Our target is large ribosomal subunit protein uL23 from Helicobacter pylori: MADIMDIKSILYTEKSLGLQEKGVLVVQTAQNVTKNQLKEVFKTYFGFEPLKINSLKQEGKVKRFRGKLGQRKSFKKFYVKVPEGASIAALGA

We start from this antibody Fv, with VH and VL each numbered sequentially: VH: QVQLVQSGAEVKKPGASVKVSCKASGYTFTNYLLHWVRQAPGQGLEWIGYIHPKDGTTYYNQKFKNRVTMTRDTSTSTAYMELSRLRSEDTAVYYCARYYFSVENPGITFDIWGQGTTLTVSS VL: DIQMTQSPSSLSASVGDRVTITCKASQSFNEFLSLFVNWYQQKPGKAPKLLIYAASSLASGVPSRFSGSGSGTDFTLTISPVQAEDFATYYCQQLASLPFTFGAGTKLELK

Backbone model:
């Protein structure tokens, strides 16, 4: 069973309202998370089953800054299509 | 207006069962998880579990797994929690609460609560 | 299970005071999951009322004298200045891991 602790972030791309209106979330996870595990997390913790999940491996960038070789923190990025009417609406509050 | 209205107080003997209802109005019942939380007299809050109203799937706190059943009727926008084999320590106020995940200001809320249903279990 | 240890258990204050209530999680949350801590106010005979969600965001209709902060293991609710209507019991809650758990509560009393 997937653990919500494996989610690193939920991000918006630019114009997050536009993506939200199209029902797409950008989710970063630990490297070992699978699509099926992420589905389970959404269903169990967030109350809806994604319509579709596309994955993209996000390699850490190697950067050199003042003689230090940058390290990478590998994570997975998922594009998660949520059903219309899912409880992710803006927070009017 | 958005509200959750619960059934009235119950008095039960040990070993009996109770079924509490929670009627939703003012929002789309099937779009939000409904959680159940209880509070024993003078005590804090304890999470019991939830039901997903759209498909009826449930998740129970292991403390209650073999004694709790959550159901719903989408035609009346009503959720139910049944607790069986009651003990005196089940004496509490039982709340239903609406849950949703906010993406724009990320976080999870129990923003709307029912008024509570008092259960007294005594011999 | 994640335990939320809330302190103090009770607190006396006068109107106009600044009060701080703390909650400590039994394991550290990453930066994302630190956003899944809520604070509630509860008055006798009433359901809890959401005050703070996402560790620091005010719920709708909640006055700005309430504020929340924290990450990792340490979370705080601050009330400044305390008003007469703020005498109540306050609970923290983690929603980062099932089962969801609450702190034991802090009763804020008039001095």
């Amino acid at each position: 069973m997937a653990d919500i602790m494996d989610i690193k972030s939920i991000l918006y791309t630019e114009k997050s309202l536009g993506l939200q209106e199209k029902g797409v979330l950008v989710v970063q996870t630990a490297q070992n998370v699978t699509k099926n595990q992420l589905k389970e997390v959404f269903k169990t913790y967030f109350g809806f089953e994604p319509l579709k999940i596309n994955s993209l491996k996000q390699e850490g960038k190697v950067k050199r800054f003042r003689g230090k070789l940058g390290q990478r923190k590998s994570f997975k990025k998922f594009y998660v299509k949520v059903p219309e009417g899912a409880s992710i609406a803006a927070l009017g509050a | 207006q958005v509200q959750l209205v619960q059934s009235g107080a119950e008095v039960k003997k040990p070993g009996a069962s109770v079924k509490v209802s929670c009627k939703a109005s003012g929002y789309t019942f099937t779009n939000y998880l409904l959680h159940w939380v209880r509070q024993a007299p003078g005590q804090g809050l304890e999470w019991i579990g939830y039901i997903h109203p759209k498909d009826g799937t449930t998740y129970y706190n292991q403390k209650f797994k073999n004694r709790v059943t959550m159901t719903r009727d989408t035609s009346t926008s009503t959720a139910y929690m049944e607790l069986s084999r009651l003990r005196s320590e089940d004496t509490a106020v039982y709340y239903c609460a609406r849950y949703y995940f906010s993406v724009e200001n990320p976080g999870i809320t129990f923003d709307i609560w029912g008024q509570g249903t008092t259960l007294t279990v005594s011999s | 299970d994640i335990q939320m240890t809330q302190s103090p258990s009770s607190l006396s204050a006068s109107v106009g005071d600044r009060v701080t209530i703390t909650c400590k999680a039994s394991q550290s949350f990453n930066e994302f999951l630190s956003l899944f801590v809520n604070w509630y106010q509860q008055k006798p005979g009433k359901a809890p009322k959401l005050l703070i969600y996402a560790a620091s965001s005010l719920a709708s209709g909640v006055p700005s004298r309430f504020s929340g902060s924290g990450s990792g293991t340490d979370f705080t609710l601050t009330i400044s200045p305390v008003q007469a209507e703020d005498f109540a019991t306050y609970y923290c809650q983690q929603l980062a891991s099932l089962p969801f758990t609450f702190g034991a509560g802090t009763k804020l009393e008039l001095k």

Every structure and outcome here comes from a computer prediction, and none from a laboratory measurement.

The first variant is VL F29I/N30E/L33Y. VL Phe29 has no stable contact, Asn30 hydrogen-bonds to the backbone of target Met5, and VL Leu33 rests against target Ile4 and Met5. The variant ranks worse. It cannot be placed reliably on the target, so contacts cannot tell us which swap is responsible.

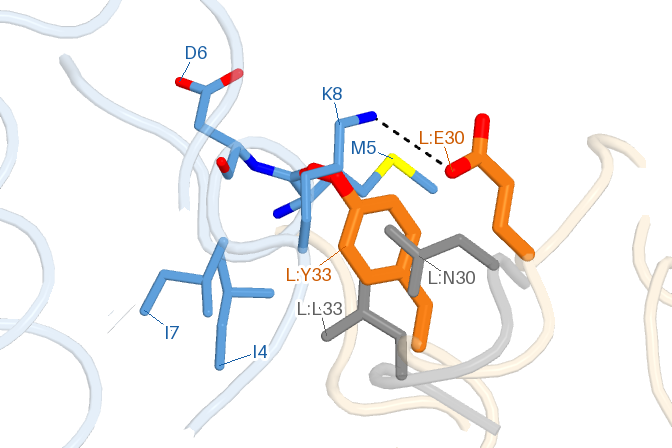
VL L33Y and N30E, with old side chains gray, new ones orange, and target Ile4 through Lys8 blue. The close-ups each come from a single predicted structure, whose polar contacts are dashed; some don't hold up in repeat predictions, and the text doesn't count them.

Next, VH Y100S shrinks a tyrosine that only grazes target Ser87. The swap is predicted to be harmless but no help, and we keep the starting design. Serine brushes target Ala89 and Leu91, apparently trading one marginal contact for others.

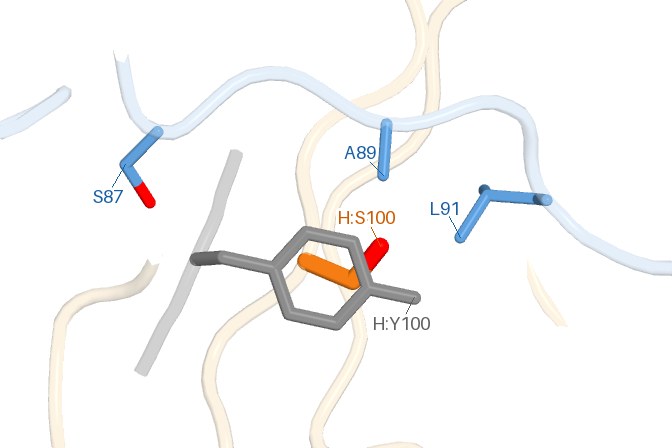
VH Y100S with target Ser87, Ala89 and Leu91.

Now we combine VH H52V/E104I with VL F29V, at that idle VL position. VH His52 lies against target Gly47 and hydrogen-bonds to its backbone, while the backbone of VH Glu104 bonds to target Tyr12. The ranking hardly moves. In a shifted pose, VH Val52 loses the bond and Ile104 meets target Leu91, so losses and gains may cancel.

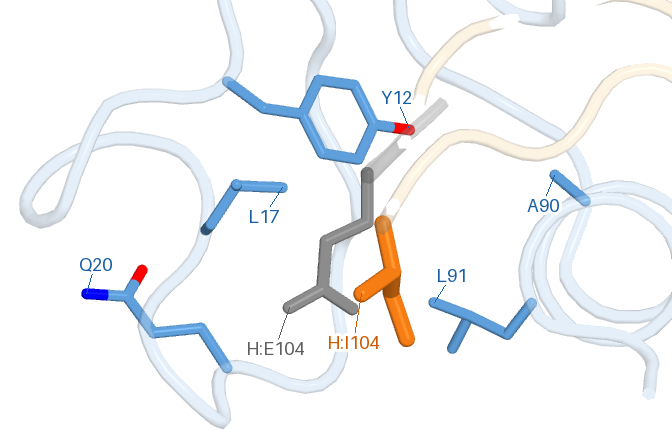
VH E104I near target Tyr12, Ala90 and Leu91.

VH Y32N replaces a CDR-H1 ring that leans on target Ser87. This ranks slightly better and becomes the best design so far. The asparagine has no lasting contact, but VH Tyr100 gains a hydrogen bond to the target Ala90 backbone, and VH Phe101 reaches target Phe48. Perhaps the smaller residue lets CDR-H3 settle.

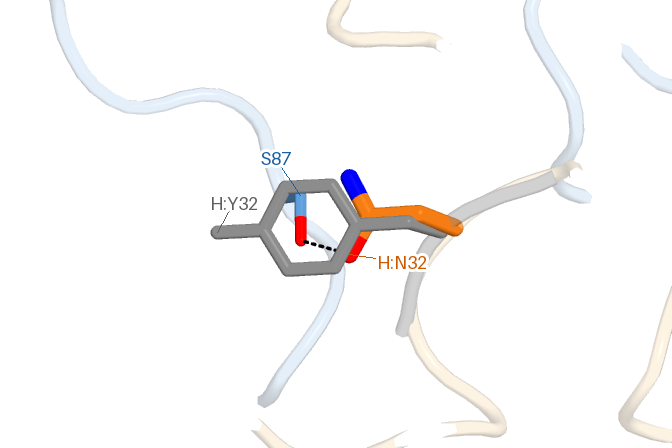
VH Y32N beside target Ser87.

On that background, VH I108V trims a side chain that currently has no consistent partner. Predicted binding is about the same, so isoleucine stays. Valine does reach target Phe46, but the new bond from VH Tyr100 disappears, possibly offsetting the gain.

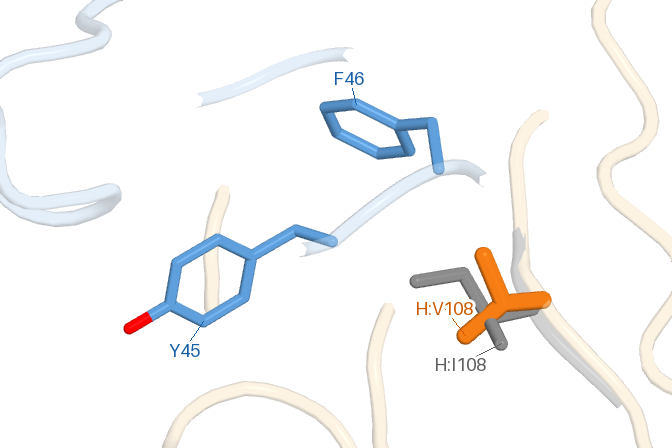
VH I108V with target Tyr45 and Phe46.

Consider VH Y99M/E104Y with VL A96V. VH Tyr99 bonds to the target Tyr45 backbone and touches Phe46, VH Glu104 is now unengaged, and VL Ala96 skims target Ile4. The combination ranks level and is set aside. VH Met99 keeps target Phe46, VH Tyr104 bonds to target Tyr12, and VL Val96 meets target Met5. The pose shifts, however, and contacts lost elsewhere may balance these.

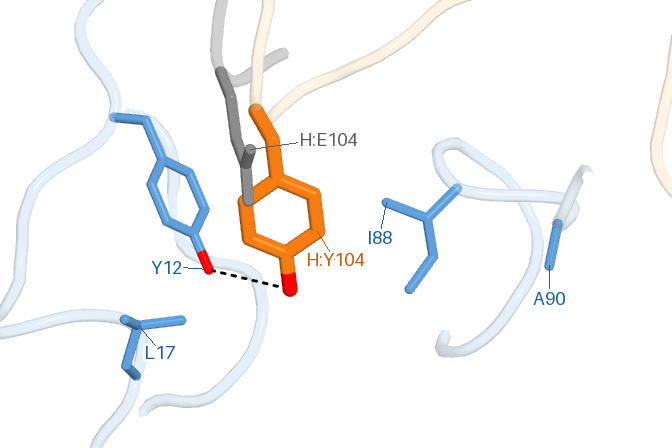
VH E104Y among target Tyr12, Leu17, Ile88 and Ala90.

VH L33T/Y99M/E104Y takes the same VH pair and adds a swap at Leu33, which sits on target Gly47. This is predicted to be slightly helpful, and all three carry forward. VH Thr33 and Met99 retain target Gly47 and Phe46 respectively, VH Tyr104 merely grazes target Gln20, and VH His52 picks up target Lys43. No single swap clearly explains the gain.

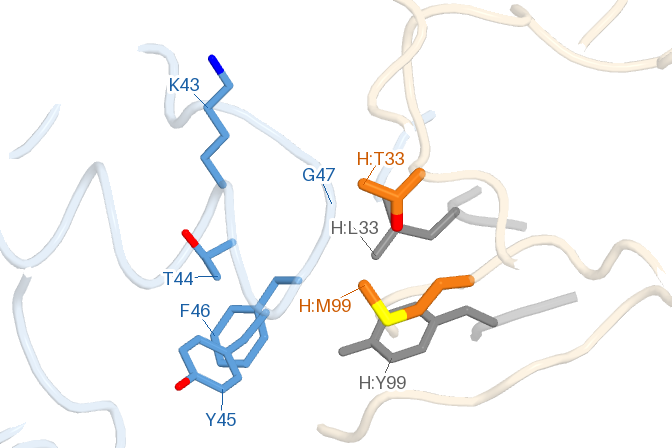
VH Y99M and L33T along target Lys43 through Gly47.

We turn to VH Y59N/I108W with VL F100I. VH Tyr59 contacts target Thr44, VH Ile108 now contacts target Phe46, and VL Phe100 lightly touches target Tyr45. The result ranks far worse, with no dependable pose. Tryptophan may be too bulky here, though losing either original aromatic ring could also matter.

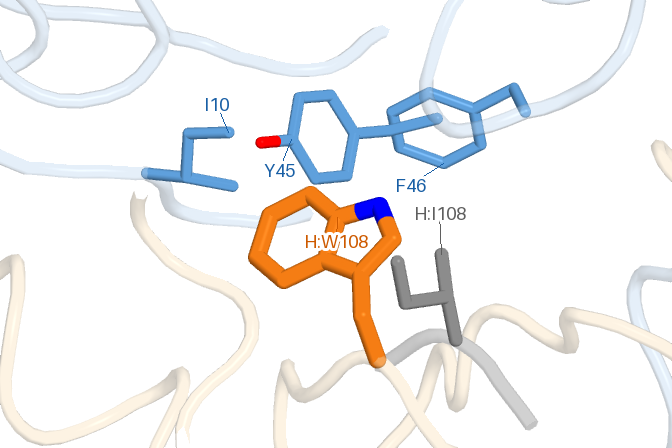
VH I108W with target Ile10, Tyr45 and Phe46.

VH Y59S changes only the tyrosine on target Thr44. It is predicted to destabilize the complex, and again the placement is uncertain. Both small polar replacements appear in poorer variants, which suggests that this ring helps seat the antibody against the target helix.

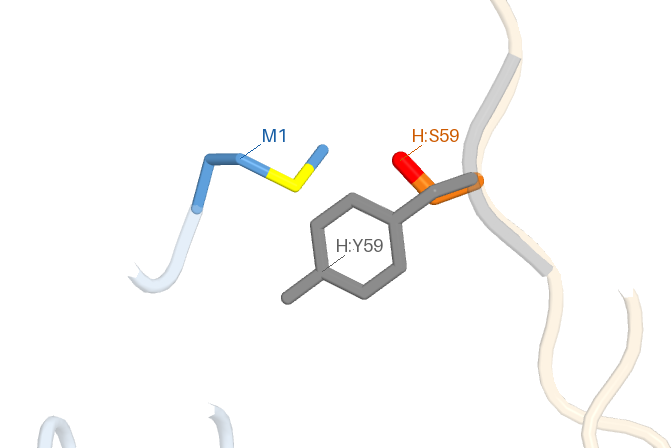
VH Y59S, with the old binder laid onto the new pose and target Met1 drawn.

What about VH Y100L? By now this tyrosine hydrogen-bonds to the backbone of target Ser87, Ile88 and Ala89, and also touches Leu91. The swap is predicted to strengthen binding, and we keep it. Leucine simply nestles against target Ile88. The contacts alone do not explain this, though a nonpolar side chain may spare the cost of stripping water from a hydroxyl.

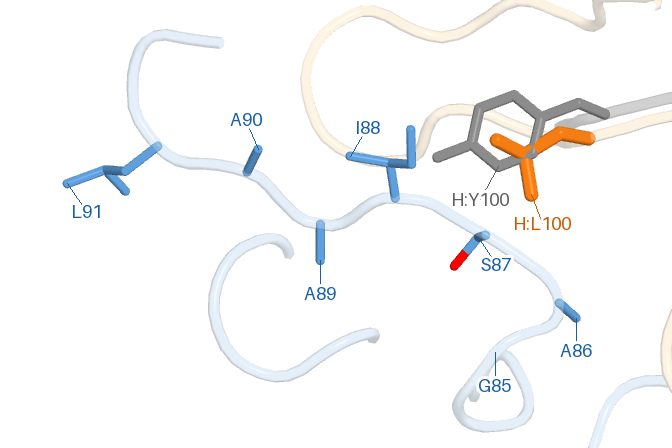
VH Y100L beside target Gly85 through Leu91.

Next comes VH H52Y/L100F/P106M with VL L98P. VH His52 bonds to the target Lys43 backbone and touches Gly47. VH Leu100, VH Pro106 and VL Leu98 lie against target Ile88, Ile10 and Tyr45, respectively. The set is predicted to be neutral, and we leave it. VH Tyr52 extends to target Phe48 and Glu49, VH Phe100 moves to target Ala86 and Leu91, and the other two keep their partners.

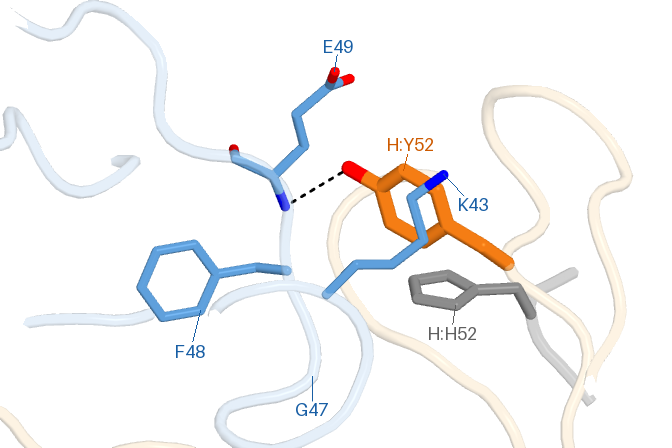
VH H52Y with target Lys43, Gly47, Phe48 and Glu49.

VH T57D/L100F/P106I revisits the residues on target Ile88 and Ile10, and changes a threonine that scarcely reaches target Lys43. It ranks slightly better, making it the best design so far. VH Asp57 forms a salt bridge with that lysine, VH Phe100 covers target Ser87 and Leu91, and VH Ile106 stays on target Ile10. The charge pairing is a plausible contributor, but it is not tested alone.

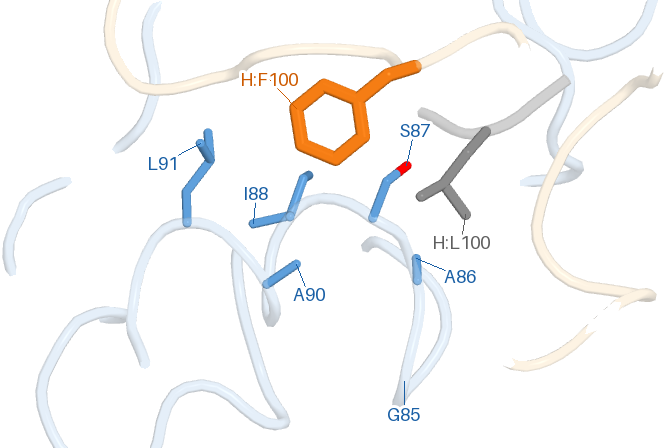
VH L100F near target Ser87, Ile88 and Leu91.

Now we take VH H52Y by itself, replacing the histidine on target Lys43 and Gly47. The ranking is essentially unchanged, so histidine remains. Tyrosine again reaches target Phe48 and bonds to the Glu49 backbone, but backbone bonds to target Lys43 and Thr44 are lost from the interface. It looks like an even exchange.

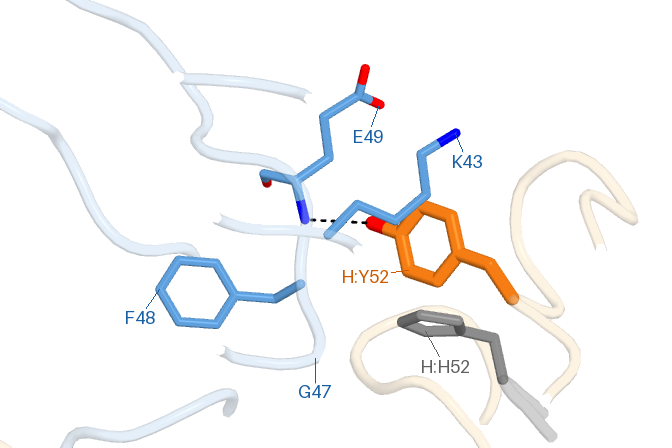
VH H52Y alone, facing target Lys43 and Gly47 through Glu49.

VL F32Y adds a hydroxyl to a ring lying across target Ile7 through Ile10 and Phe46. This is predicted to be harmful. Tyrosine hydrogen-bonds to the backbone of target Ile7, Lys8 and Ser9, yet lets go of Ile10 and Phe46, and VH contacts suffer too. The new bonds apparently cannot repay the lost hydrophobic packing.

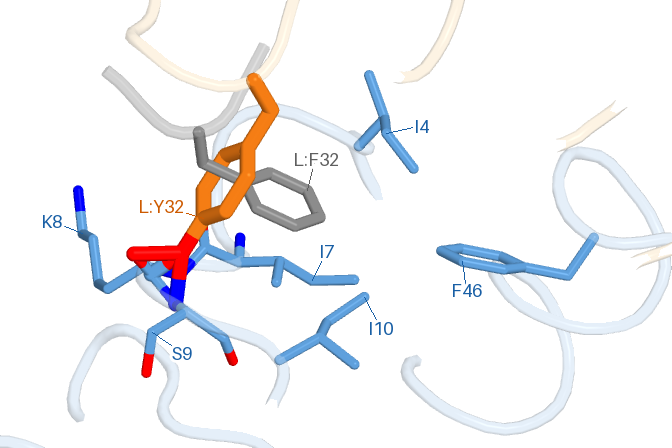
VL F32Y with target Ile4, Ile7 through Ile10, and Phe46.

VL F32I replaces the same ring, alongside VH N31S/M99L. VH Asn31 bonds to the target Gly85 backbone, and VH Met99 touches target Phe46. Together they are predicted to weaken binding. VL Ile32 holds only target Ser9, VH Ser31 makes just glancing contacts, and VH Leu99 keeps its partner. This fits a preference for phenylalanine at VL 32, although the VH swaps may share the blame.

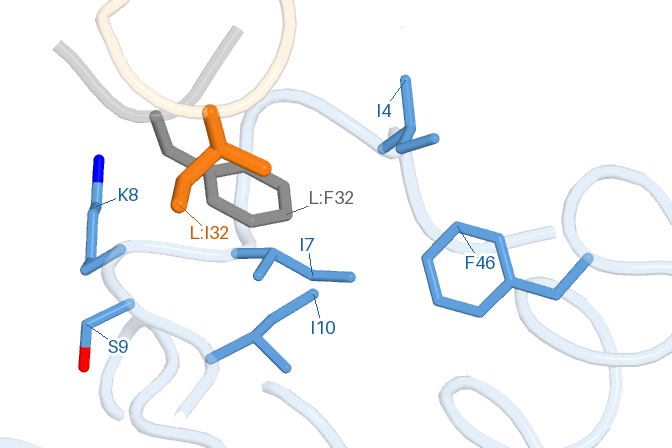
VL F32I with target Ile4, Ile7 through Ile10, and Phe46.

In VH L34I/H52Y/S102D/I108V, Leu34 starts without a regular partner. VH His52 sits on target Lys43 and Gly47, VH Ser102 brushes target Leu91, and VH Ile108 meets target Phe46. This variant is predicted to stabilize the complex, and we adopt it. VH Tyr52 spans target Lys43, Phe48 and Glu49, VH Asp102 touches target Ala90, and the contacts at VH 34 and 108 are unchanged. Nearby, VH Thr33 forms a main-chain bond with target Gly47. Since H52Y and I108V were each neutral earlier, the benefit may come from the other swaps or from the combination.

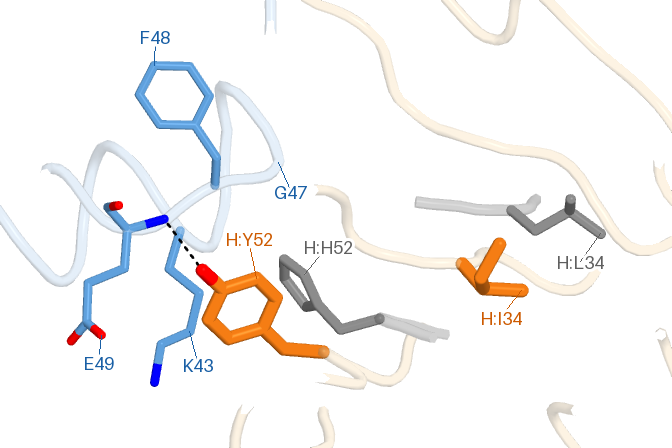
VH H52Y and L34I with target Lys43, Gly47, Phe48 and Glu49.

VL S97M lengthens a residue at the fringe of target Tyr45. It ranks neither better nor worse, and serine stays. Methionine only skims target Met5 and Tyr45, probably burying too little surface to matter.

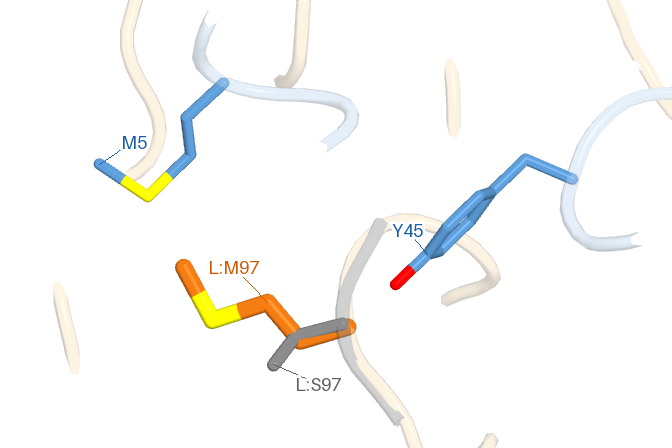
VL S97M near target Met5 and Tyr45.

VH T33Q alters the threonine that rests on target Gly47 and bonds to it through the main chain. The prediction is weaker binding. Glutamine keeps those contacts and adds bonds to the target Lys43 and Thr44 backbone, but VH Tyr50 loses its hold on that threonine. The longer side chain may be displacing a useful neighbour.

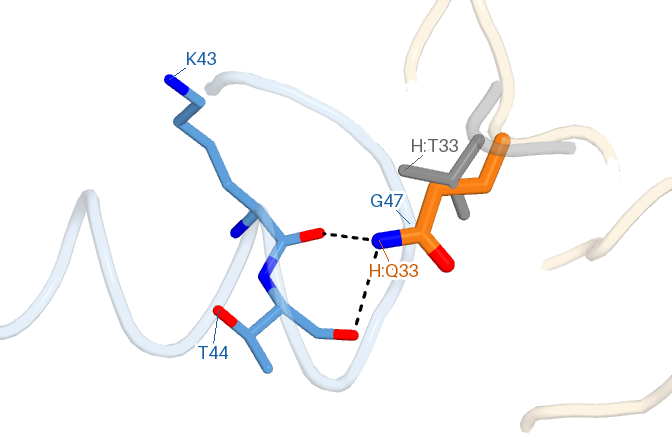
VH T33Q with target Lys43, Thr44 and Gly47.

VH Y52R puts arginine in place of the ring spanning target Lys43, Phe48 and Glu49. It ranks worse. Arginine leaves the latter two and brings positive charge close to the lysine, whose salt bridge with VH Asp55 is lost. Histidine, tyrosine and, in combination, valine are tolerated here, so repulsion is the likely cause.

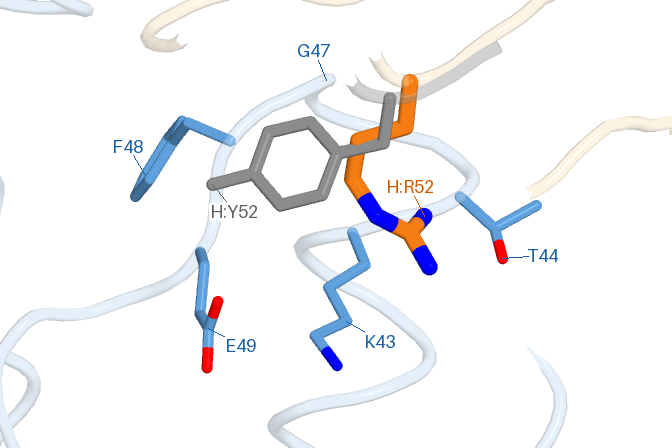
VH Y52R near target Lys43, Phe48 and Glu49.

The best design overall is therefore the one that adds VH L34I/H52Y/S102D/I108V: VH: QVQLVQSGAEVKKPGASVKVSCKASGYTFTNNTIHWVRQAPGQGLEWIGYIYPKDGDTYYNQKFKNRVTMTRDTSTSTAYMELSRLRSEDTAVYYCARMFFDVYNIGVTFDIWGQGTTLTVSS VL: DIQMTQSPSSLSASVGDRVTITCKASQSFNEFLSLFVNWYQQKPGKAPKLLIYAASSLASGVPSRFSGSGSGTDFTLTISPVQAEDFATYYCQQLASLPFTFGAGTKLELK

In total it carries VH Y32N/L33T/L34I/H52Y/T57D/Y99M/Y100F/S102D/E104Y/P106I/I108V, with VL unchanged. It ranks far better than the start, and its predicted interface is moderately confident.

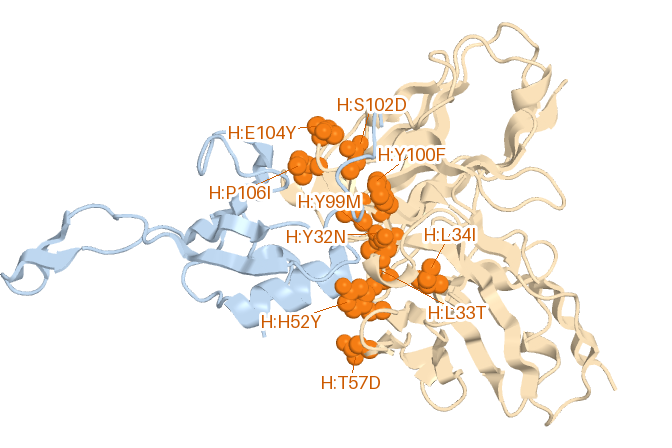
The whole final complex, with the target pale blue, the binder pale orange, and changed side chains as orange spheres.

So what does this target want? The predictions favor nonpolar cover for target Tyr45 and Phe46, supplied by VH Met99, Phe101 and Val108 and by VL Phe36, Leu98 and Phe100. Beside that patch, VL Phe32 and Leu33 and VH Ile106 cover target Ile4, Met5, Ile7 and Ile10, while VH Val103 meets target Tyr12, Leu25 and Ile88. Leucine or phenylalanine at VH 100 suits the target loop around Ser87. Near target Lys43 and Thr44, the favored design has tyrosines at VH 50, 52 and 59, aspartates at VH 55 and 57, and a compact threonine at VH 33.

The predictions argue against positive charge at VH 52, glutamine at VH 33, a small polar residue at VH 59, and replacing phenylalanine at VL 32. They also caution against adding hydrogen bonds at the expense of existing packing.